# Substitutions in a minibinder against a clostridial MaoC-like protein

The target is a MaoC-like domain-containing protein from Clostridia.

Target sequence: MYFDEMKLGMSVEVAPAVIYKDKMLAFAKEYDDLPMHTDEEYAKTTHFGKLIAPGVMSFMAVWAKYLEVDFFGNELLAGKSTKIEWHKPVFAEDVLTGKATITNLVKRNDKNGIVAVSFDVYNQKGELVLTNVTEAIVKCRLQ

Starting binder sequence: MTVRFNDMTVDEMFRIFMRDAAAASPFFLLAGDDDDDDDGGYSYTFTMEYDFDDDGDDDLTEEELEQGQQFAALMARLAALMRRLDQ

Predicted starting complex, target first:
């Protein structure tokens, strides 16, 4: 999709991401090996009372589903930024859903523009668990 | 926390992303808090960015374009890792 074709509020549905316990433990053991993610007895002593997923895993799981949509295609020139904000813990077997929405469009010149895509992620209880804003530079048509 | 990815390779970006986005969970700050069940916990913010010329008068330099493409490659690598785990 070219920058010229984009409009504020344009959105894509993202397939649900399930945080399977065995994948959560394997991920944590390799990338975030803390007792709060790997040790159930330790987790019982925490404020959460049970294991929580690494925050980075929760983001990556939904990000993987978002990229299956391939929103920009070959017109993507560059990534500019990502901002992730975590609001609530994610537990094993949580189902994360969300919708990616174009929330800002800034034309740089006749060749490209900056697109901000906002992604609000909810668990199966309808609670907001994380938000993301990712900025990309996308080609204009007929450069 | 904000990370600027000037002069970073995808591997460096990946290590920093996995370290910093994961390790400083705001939920550690809630341990031992006698808070209610409402949605009042702290939030943790992680930002990774490159400061492109926002004026748009000039084309992106080769350096700016390469850095932005390395960042796009990072974001793709994160997704690929998760797809391999999901089977």
């Amino acid at each position: 999709m070219y920058f010229d074709e984009m409009k504020l509020g344009m959105s894509v549905e993202v397939a649900p991401a399930v945080i399977y316990k065995d994948k959560m433990l394997a991920f944590a053991k390799e990338y975030d090996d803390l007792p709060m993610h790997t040790d159930e007895e330790y987790a019982k002593t925490t404020h959460f009372g049970k294991l929580i997923a690494p925050g980075v895993m929760s983001f990556m799981a939904v990000w993987a589903k978002y990229l299956e949509v391939d929103f920009f295609g070959n017109e993507l020139l560059a990534g500019k930024s990502t901002k992730i904000e975590w609001h609530k813990p994610v537990f094993a077997e949580d189902v994360l859903t969300g919708k990616a929405t174009i929330t800002n469009l800034v034309k740089r010149n006749d060749k490209n523009g900056i697109v901000a895509v906002s992604f609000d992620v909810y668990n199966q209880k309808g609670e907001l668990v994380l938000t993301n804003v990712t900025e990309a530079i996308v080609k204009c048509r007929l450069q | 926390m904000t990370v600027r990815f000037n002069d970073m390779t995808v591997d460096e970006m990946f290590r920093i992303f996995m370290r910093d986005a994961a390790a400083a969970s705001p939920f550690f700050l809630l341990a031992g808090d006698d808070d209610d069940d409402d949605d009042g916990g702290y939030s943790y913010t992680f930002t990774m960015e490159y400061d492109f010329d926002d004026d748009g008068d000039d084309d992106l330099t080769e350096e700016e374009l390469e850095q932005g493409q390395q960042f796009a490659a990072l974001m793709a690598r994160l997704a690929a890792l998760m797809r391999r785990l999901d089977q």

All structures and outcomes described here are computed, and none has been measured.

## F46D/D86K

F46D/D86K is predicted to give a worse binder than the starting design. Binder Phe46 lies in a strand, packing against target Trp86 and sharing a backbone hydrogen bond with target Ile84. Asp46 bonds to target Thr82 instead, suggesting that the strand slips when a charge enters this hydrophobic site. In the binder's second helix, Lys86 gains a backbone hydrogen bond to target Lys23 but sits near the like charge of target Lys65. The starting sequence remains the working design.

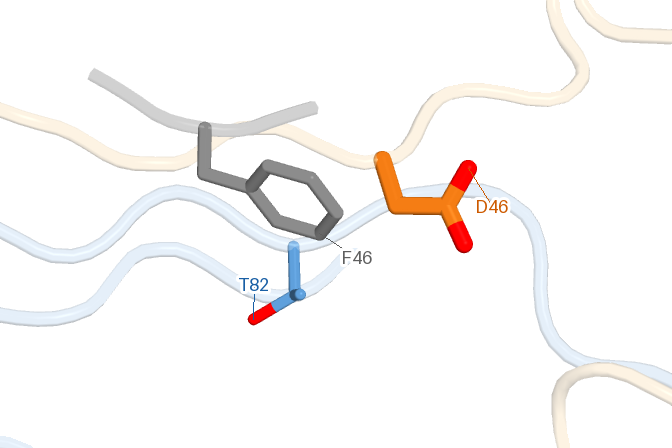
F46D near target Thr82, with the old binder laid onto the new pose, the old side chain gray, the new one orange and the target blue. Throughout, dashed lines are the polar contacts of just the one model drawn; a bond that most other predictions lack is treated as absent in the text.

## F27W/L85F

The affinity of F27W/L85F is estimated to be close to that of the working design. In the binder's first helix, Trp27 loses the packing that phenylalanine made with target Phe48 and Pro89. In the second helix, Phe85 keeps leucine's contacts with target Lys23 and Phe27 and adds target Ala26 and Tyr31. The loss and gain may cancel, and neither substitution is kept.

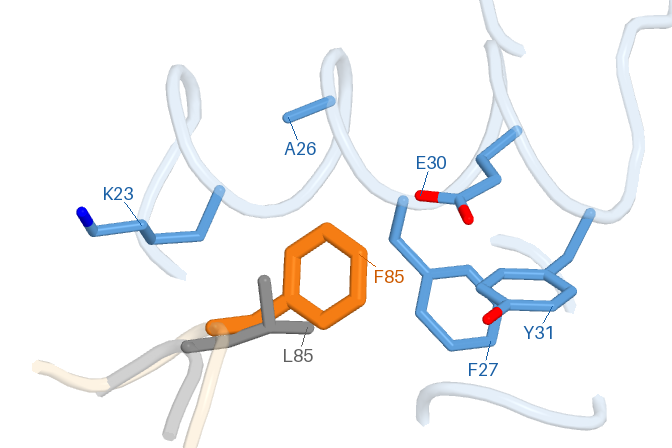
L85F beside target Lys23, Ala26, Phe27, Glu30 and Tyr31.

## F46L/L85F

Adding F46L/L85F is expected to make binding tighter. Binder Leu46 preserves the backbone bond to target Ile84 and the packing against target Trp86. Binder Phe85 again spreads across target Ala26, Phe27 and Tyr31, a partly aromatic patch suited to a broad ring, while neighbouring binder Arg84 gains a salt bridge with target Glu30. Neither substitution is tested alone, so the credit cannot be divided. Both enter the working design.

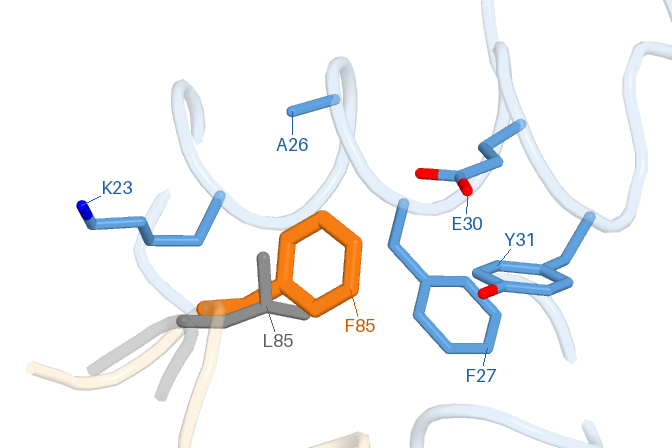
L85F with target Lys23, Ala26, Phe27, Glu30 and Tyr31.

## M8D/Y44V

Against the working design, M8D/Y44V is predicted to lose on binding. Binder Val44 still touches target Trp86, but the backbone bond that Tyr44 made there moves to target Ile84. Binder Tyr42 and Leu46 now pair with target Trp86 and Thr82, respectively, so the strand has slid by two residues, which may account for the loss. Binder loop position 8 has no lasting target contact as methionine or aspartate. The pair is dropped.

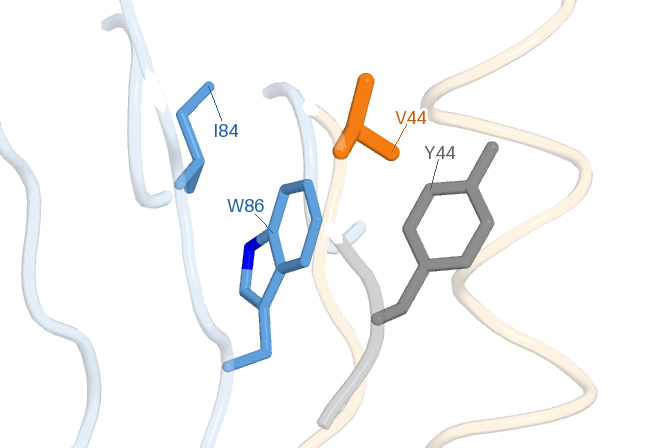
Y44V near target Ile84 and Trp86, with the old binder laid onto the new pose.

## L78Y/Q87Y

The computed affinity of L78Y/Q87Y declines relative to the working design. In the binder's second helix, Leu78 rests on target Met60, and Tyr78 also reaches target Phe59. At the binder's C terminus, Gln87 only grazes target Lys23, whereas Tyr87 contacts target Ala17, Val18, Lys23, Met57 and Ala61. However, binder Phe17 loses target Met60 and binder Met82 loses target Ala64, so the added bulk may disturb existing packing. Neither substitution is retained.

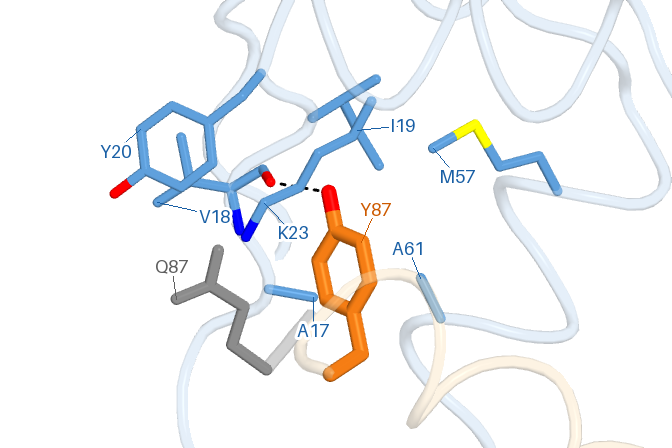
Q87Y among target Ala17, Val18, Lys23, Met57 and Ala61, with the old binder laid onto the new pose.

## M48F/Y50D

M48F/Y50D leaves predicted affinity about the same. In the binder strand, Phe48 keeps the backbone bond to target Thr82 but lacks methionine's packing against it. In the following loop, binder Tyr50 bonds to the backbone of target Gly79 and leans on target Lys80; Asp50 instead forms a salt bridge and a backbone bond with that lysine. This pairing may offset lost packing, including that of binder Phe52 against target Lys80 and Ile137. The working design is unchanged.

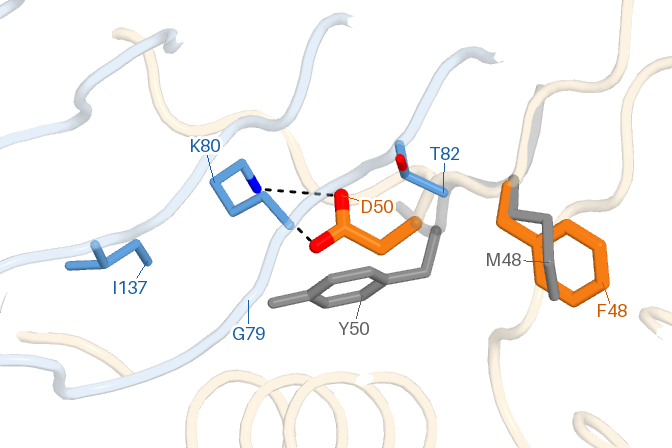
M48F/Y50D beside target Gly79, Lys80, Thr82 and Ile137.

## L46F/Y50D

L46F/Y50D is modelled as a worse binder than the working design. Binder Phe46 leaves target Trp86, and its backbone bond shifts from target Ile84 to Thr82. Binder Asp50 loses tyrosine's contacts and this time forms no salt bridge. A slipped strand is a plausible cause, although phenylalanine holds the original pairing in the starting design and cannot take the blame alone. The pair is set aside.

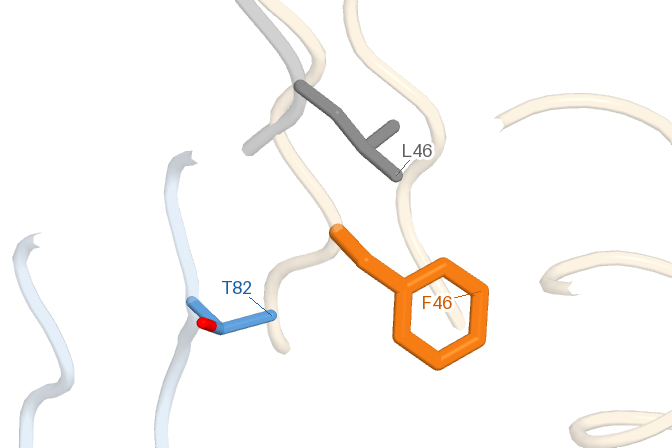
L46F near target Thr82, with the old binder laid onto the new pose.

## L46S/L78F

The affinity of L46S/L78F is estimated to be lower than that of the working design. Binder Ser46 keeps leucine's contacts with target Ile84 and Trp86 but offers less nonpolar surface. Binder Phe78 adds target Phe59 to its Met60 contact, as tyrosine did, and again binder Phe17 and Met82 lose target Met60 and Ala64, respectively. The repetition suggests that a ring at position 78 crowds its neighbours. Both leucines stay.

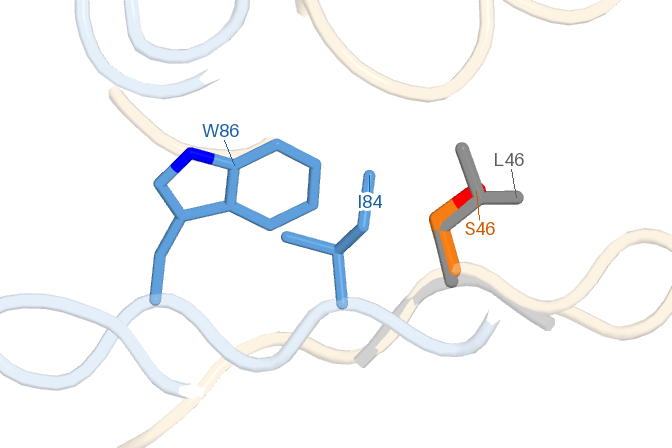
L46S beside target Ile84 and Trp86.

## A21G/E49D

Adding A21G/E49D is expected to make little difference to binding. In the binder's first helix, Ala21 sits against target Val56 and Trp86, which glycine, lacking the methyl group, only brushes. In the binder strand, Asp49 settles against target Ser81, which glutamate scarcely contacts. These small changes may balance, and neither is carried forward.

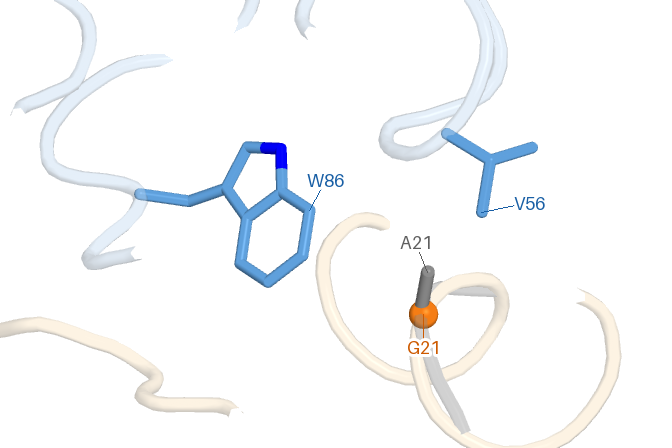
A21G beside target Val56 and Trp86.

## D7G/Y42A

Against the working design, D7G/Y42A is predicted to win on binding. Both positions lie in binder loops, where neither Asp7 nor Tyr42 contacts the target consistently. The same holds for Gly7, and Ala42 only grazes target His87. The contacts do not explain the gain, though an effect on loop conformation is possible. Both substitutions join F46L/L85F in the working design.

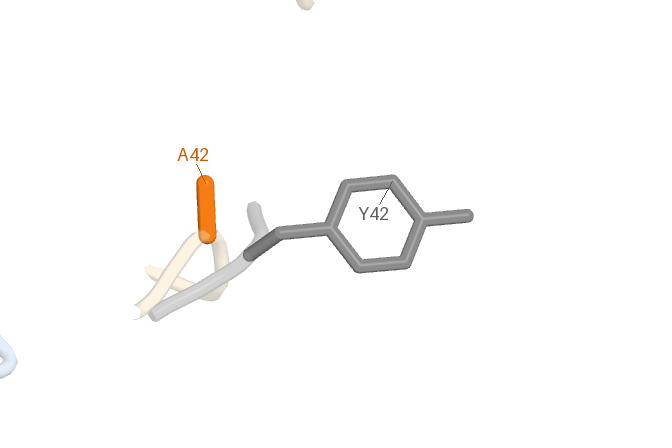
Y42A, with no target residue close enough to be drawn.

## F5L/M48A

The computed affinity of F5L/M48A falls far below that of the working design. Binder Ala48 retains the backbone bond to target Thr82 but loses methionine's packing there, and in a binder loop Leu5 gives up phenylalanine's faint contact with target Lys80. Phe48 also lacked the Thr82 packing in a neutral design, so that contact alone is an unlikely explanation. The smaller side chains may instead leave gaps within the binder. The pair is discarded.

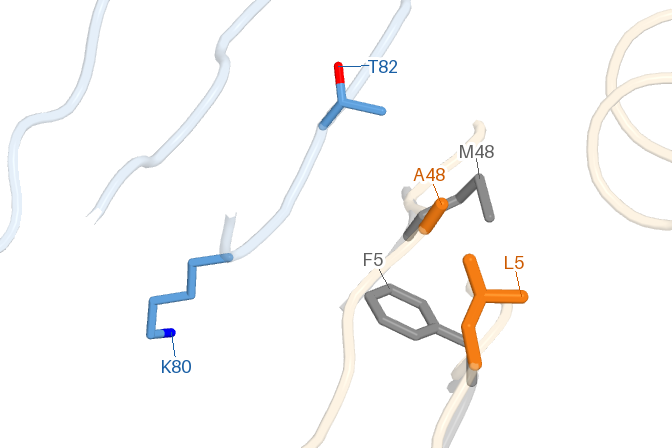
F5L/M48A with target Lys80 and Thr82.

## R4S/M8D

R4S/M8D severely compromises predicted affinity. Binder position 4, in the first strand, and position 8, in the following loop, make no stable target contact before or after. Elsewhere, binder Phe17 loses target Met60, and binder Ala21 and Ala24 lose target Trp86. The effect therefore seems indirect, perhaps acting through the placement of the first helix. The working design stands.

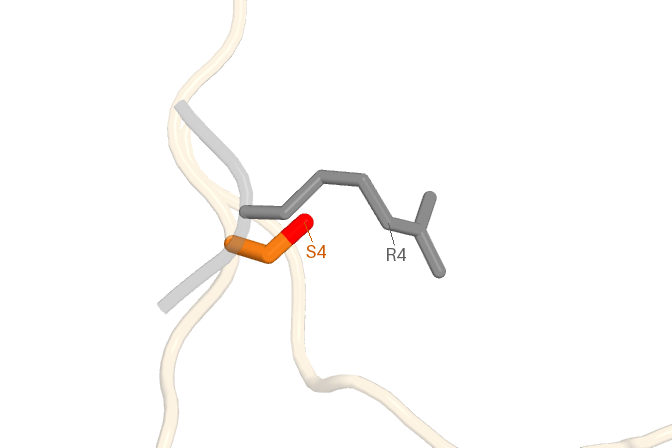
R4S, with no target residue near enough to show.

## M1G/R4S

M1G/R4S is predicted to give a worse binder than the working design. Both positions are in the binder's first strand and hold no persistent target contact in either form. Binder Met48 nevertheless stops packing against target Thr82, and binder Tyr50 loses its contacts with target Gly79 and Lys80. The first strand may help support these residues. Neither substitution is adopted.

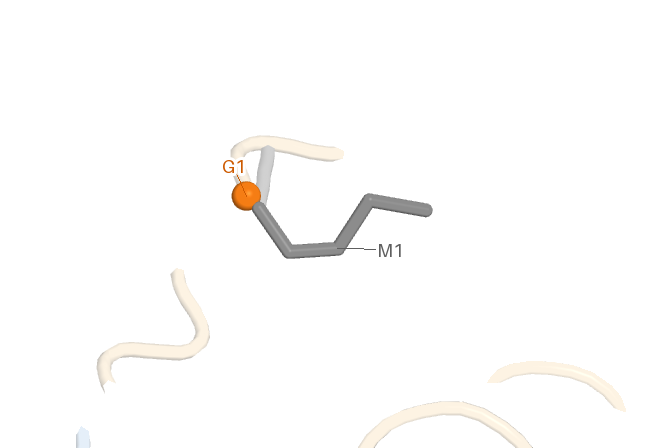
M1G, with no target residue within drawing range.

## Y50E/A79L

The affinity of Y50E/A79L is estimated to be far lower than that of the working design. Binder Glu50 loses tyrosine's contacts with target Gly79 and Lys80, despite a charge complementary to the lysine. In the second helix, binder Leu79 touches target Ala64 and Leu67 as alanine did, while in the first, binder Phe17 and Ala21 come away from target Val56. A released loop, extra bulk against the target helix, or both could be responsible. The pair is rejected.

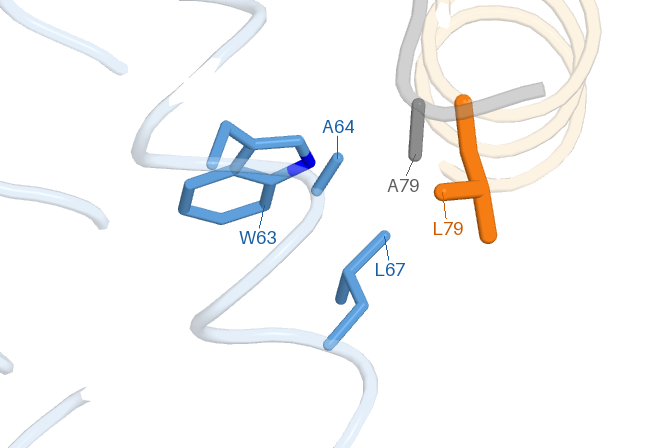
A79L beside target Trp63, Ala64 and Leu67.

## E49D/R84F

Adding E49D/R84F is expected to make binding much weaker. Binder Arg84, in the second helix, forms a salt bridge with target Glu30 and a hydrogen bond with target Tyr31. Phenylalanine can make neither and finds no lasting replacement. Binder Asp49 loses only glutamate's marginal contacts with target Lys80 and Ser81. Because E49D was tolerated alongside A21G, R84F is the likelier cause, though it is not isolated. Neither is kept.

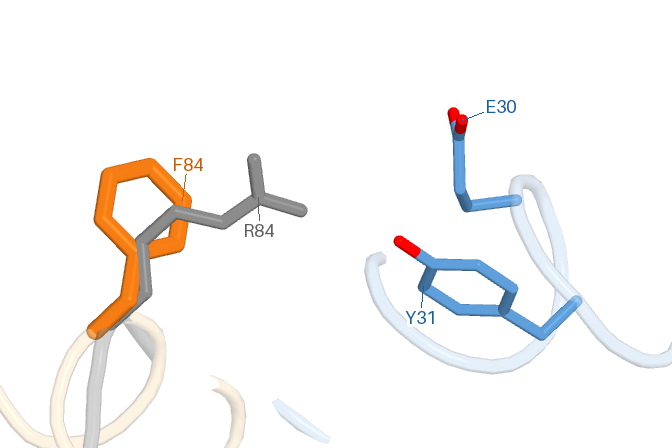
R84F with target Glu30 and Tyr31.

## L46I/F71L

Against the working design, L46I/F71L is predicted to lose on binding. Binder Ile46 keeps leucine's contacts with target Ile84 and Trp86. Binder Phe71, in the second helix, lies along the target strand from Gly79 to Thr82, whereas the smaller Leu71 no longer reaches Thr82. Binder Phe17 also loses target Met60. Reduced coverage of the strand or isoleucine's different branching may contribute, and the working design is retained.

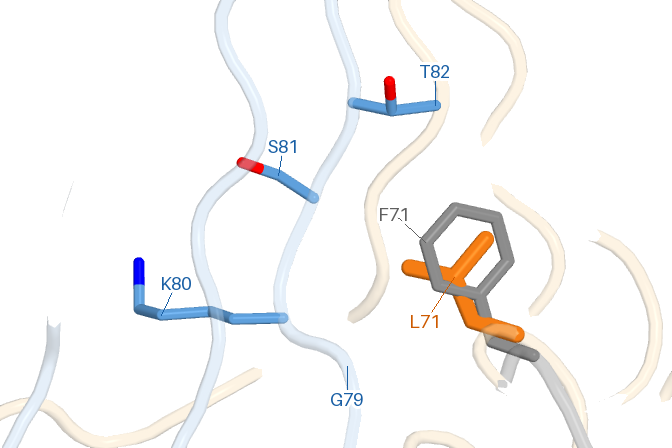
F71L along target Gly79, Lys80, Ser81 and Thr82.

## What the target wants from a binder

The best design overall carries D7G/Y42A/F46L/L85F. It is predicted to bind better than the starting design, and its interface is modelled with confidence.

Final binder sequence: MTVRFNGMTVDEMFRIFMRDAAAASPFFLLAGDDDDDDDGGASYTLTMEYDFDDDGDDDLTEEELEQGQQFAALMARLAALMRRFDQ

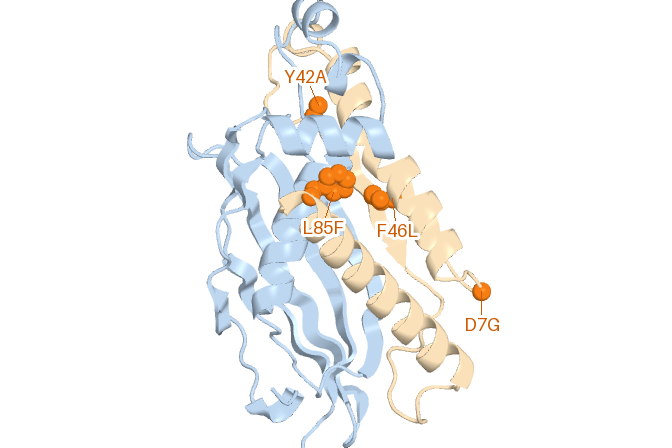
The final complex, with the target pale blue, the binder pale orange and the side chains that differ from the start as orange spheres.

The predictions favor a binder strand that pairs with the target's, joining the backbones of binder Tyr44, Leu46 and Met48 to target Trp86, Ile84 and Thr82, respectively. Sizeable, mostly nonpolar side chains appear to suit these positions. Binder Tyr50 and Phe71 cover the adjoining stretch around target Gly79 and Lys80.

The modelled helices supply closely fitted hydrophobic packing. Binder Phe17, Met18, Met75, Leu78 and Met82 cover the surface around target Phe59 and Met60, with a small alanine at binder position 79. At the end of the second helix, the favored combination is a positive Arg84 facing target Glu30 and an aromatic Phe85 against target Phe27 and Tyr31.

Because substitutions come in pairs, single-position preferences remain inferences. The predictions argue against shifting the strand pairing, placing polar residues at binder position 46, adding bulk at 78 or 79, shrinking 48 or 71, and removing the charge at 84. Binder positions with little target contact also appear to matter: predicted binding improves with D7G/Y42A and declines in every design containing R4S or M8D.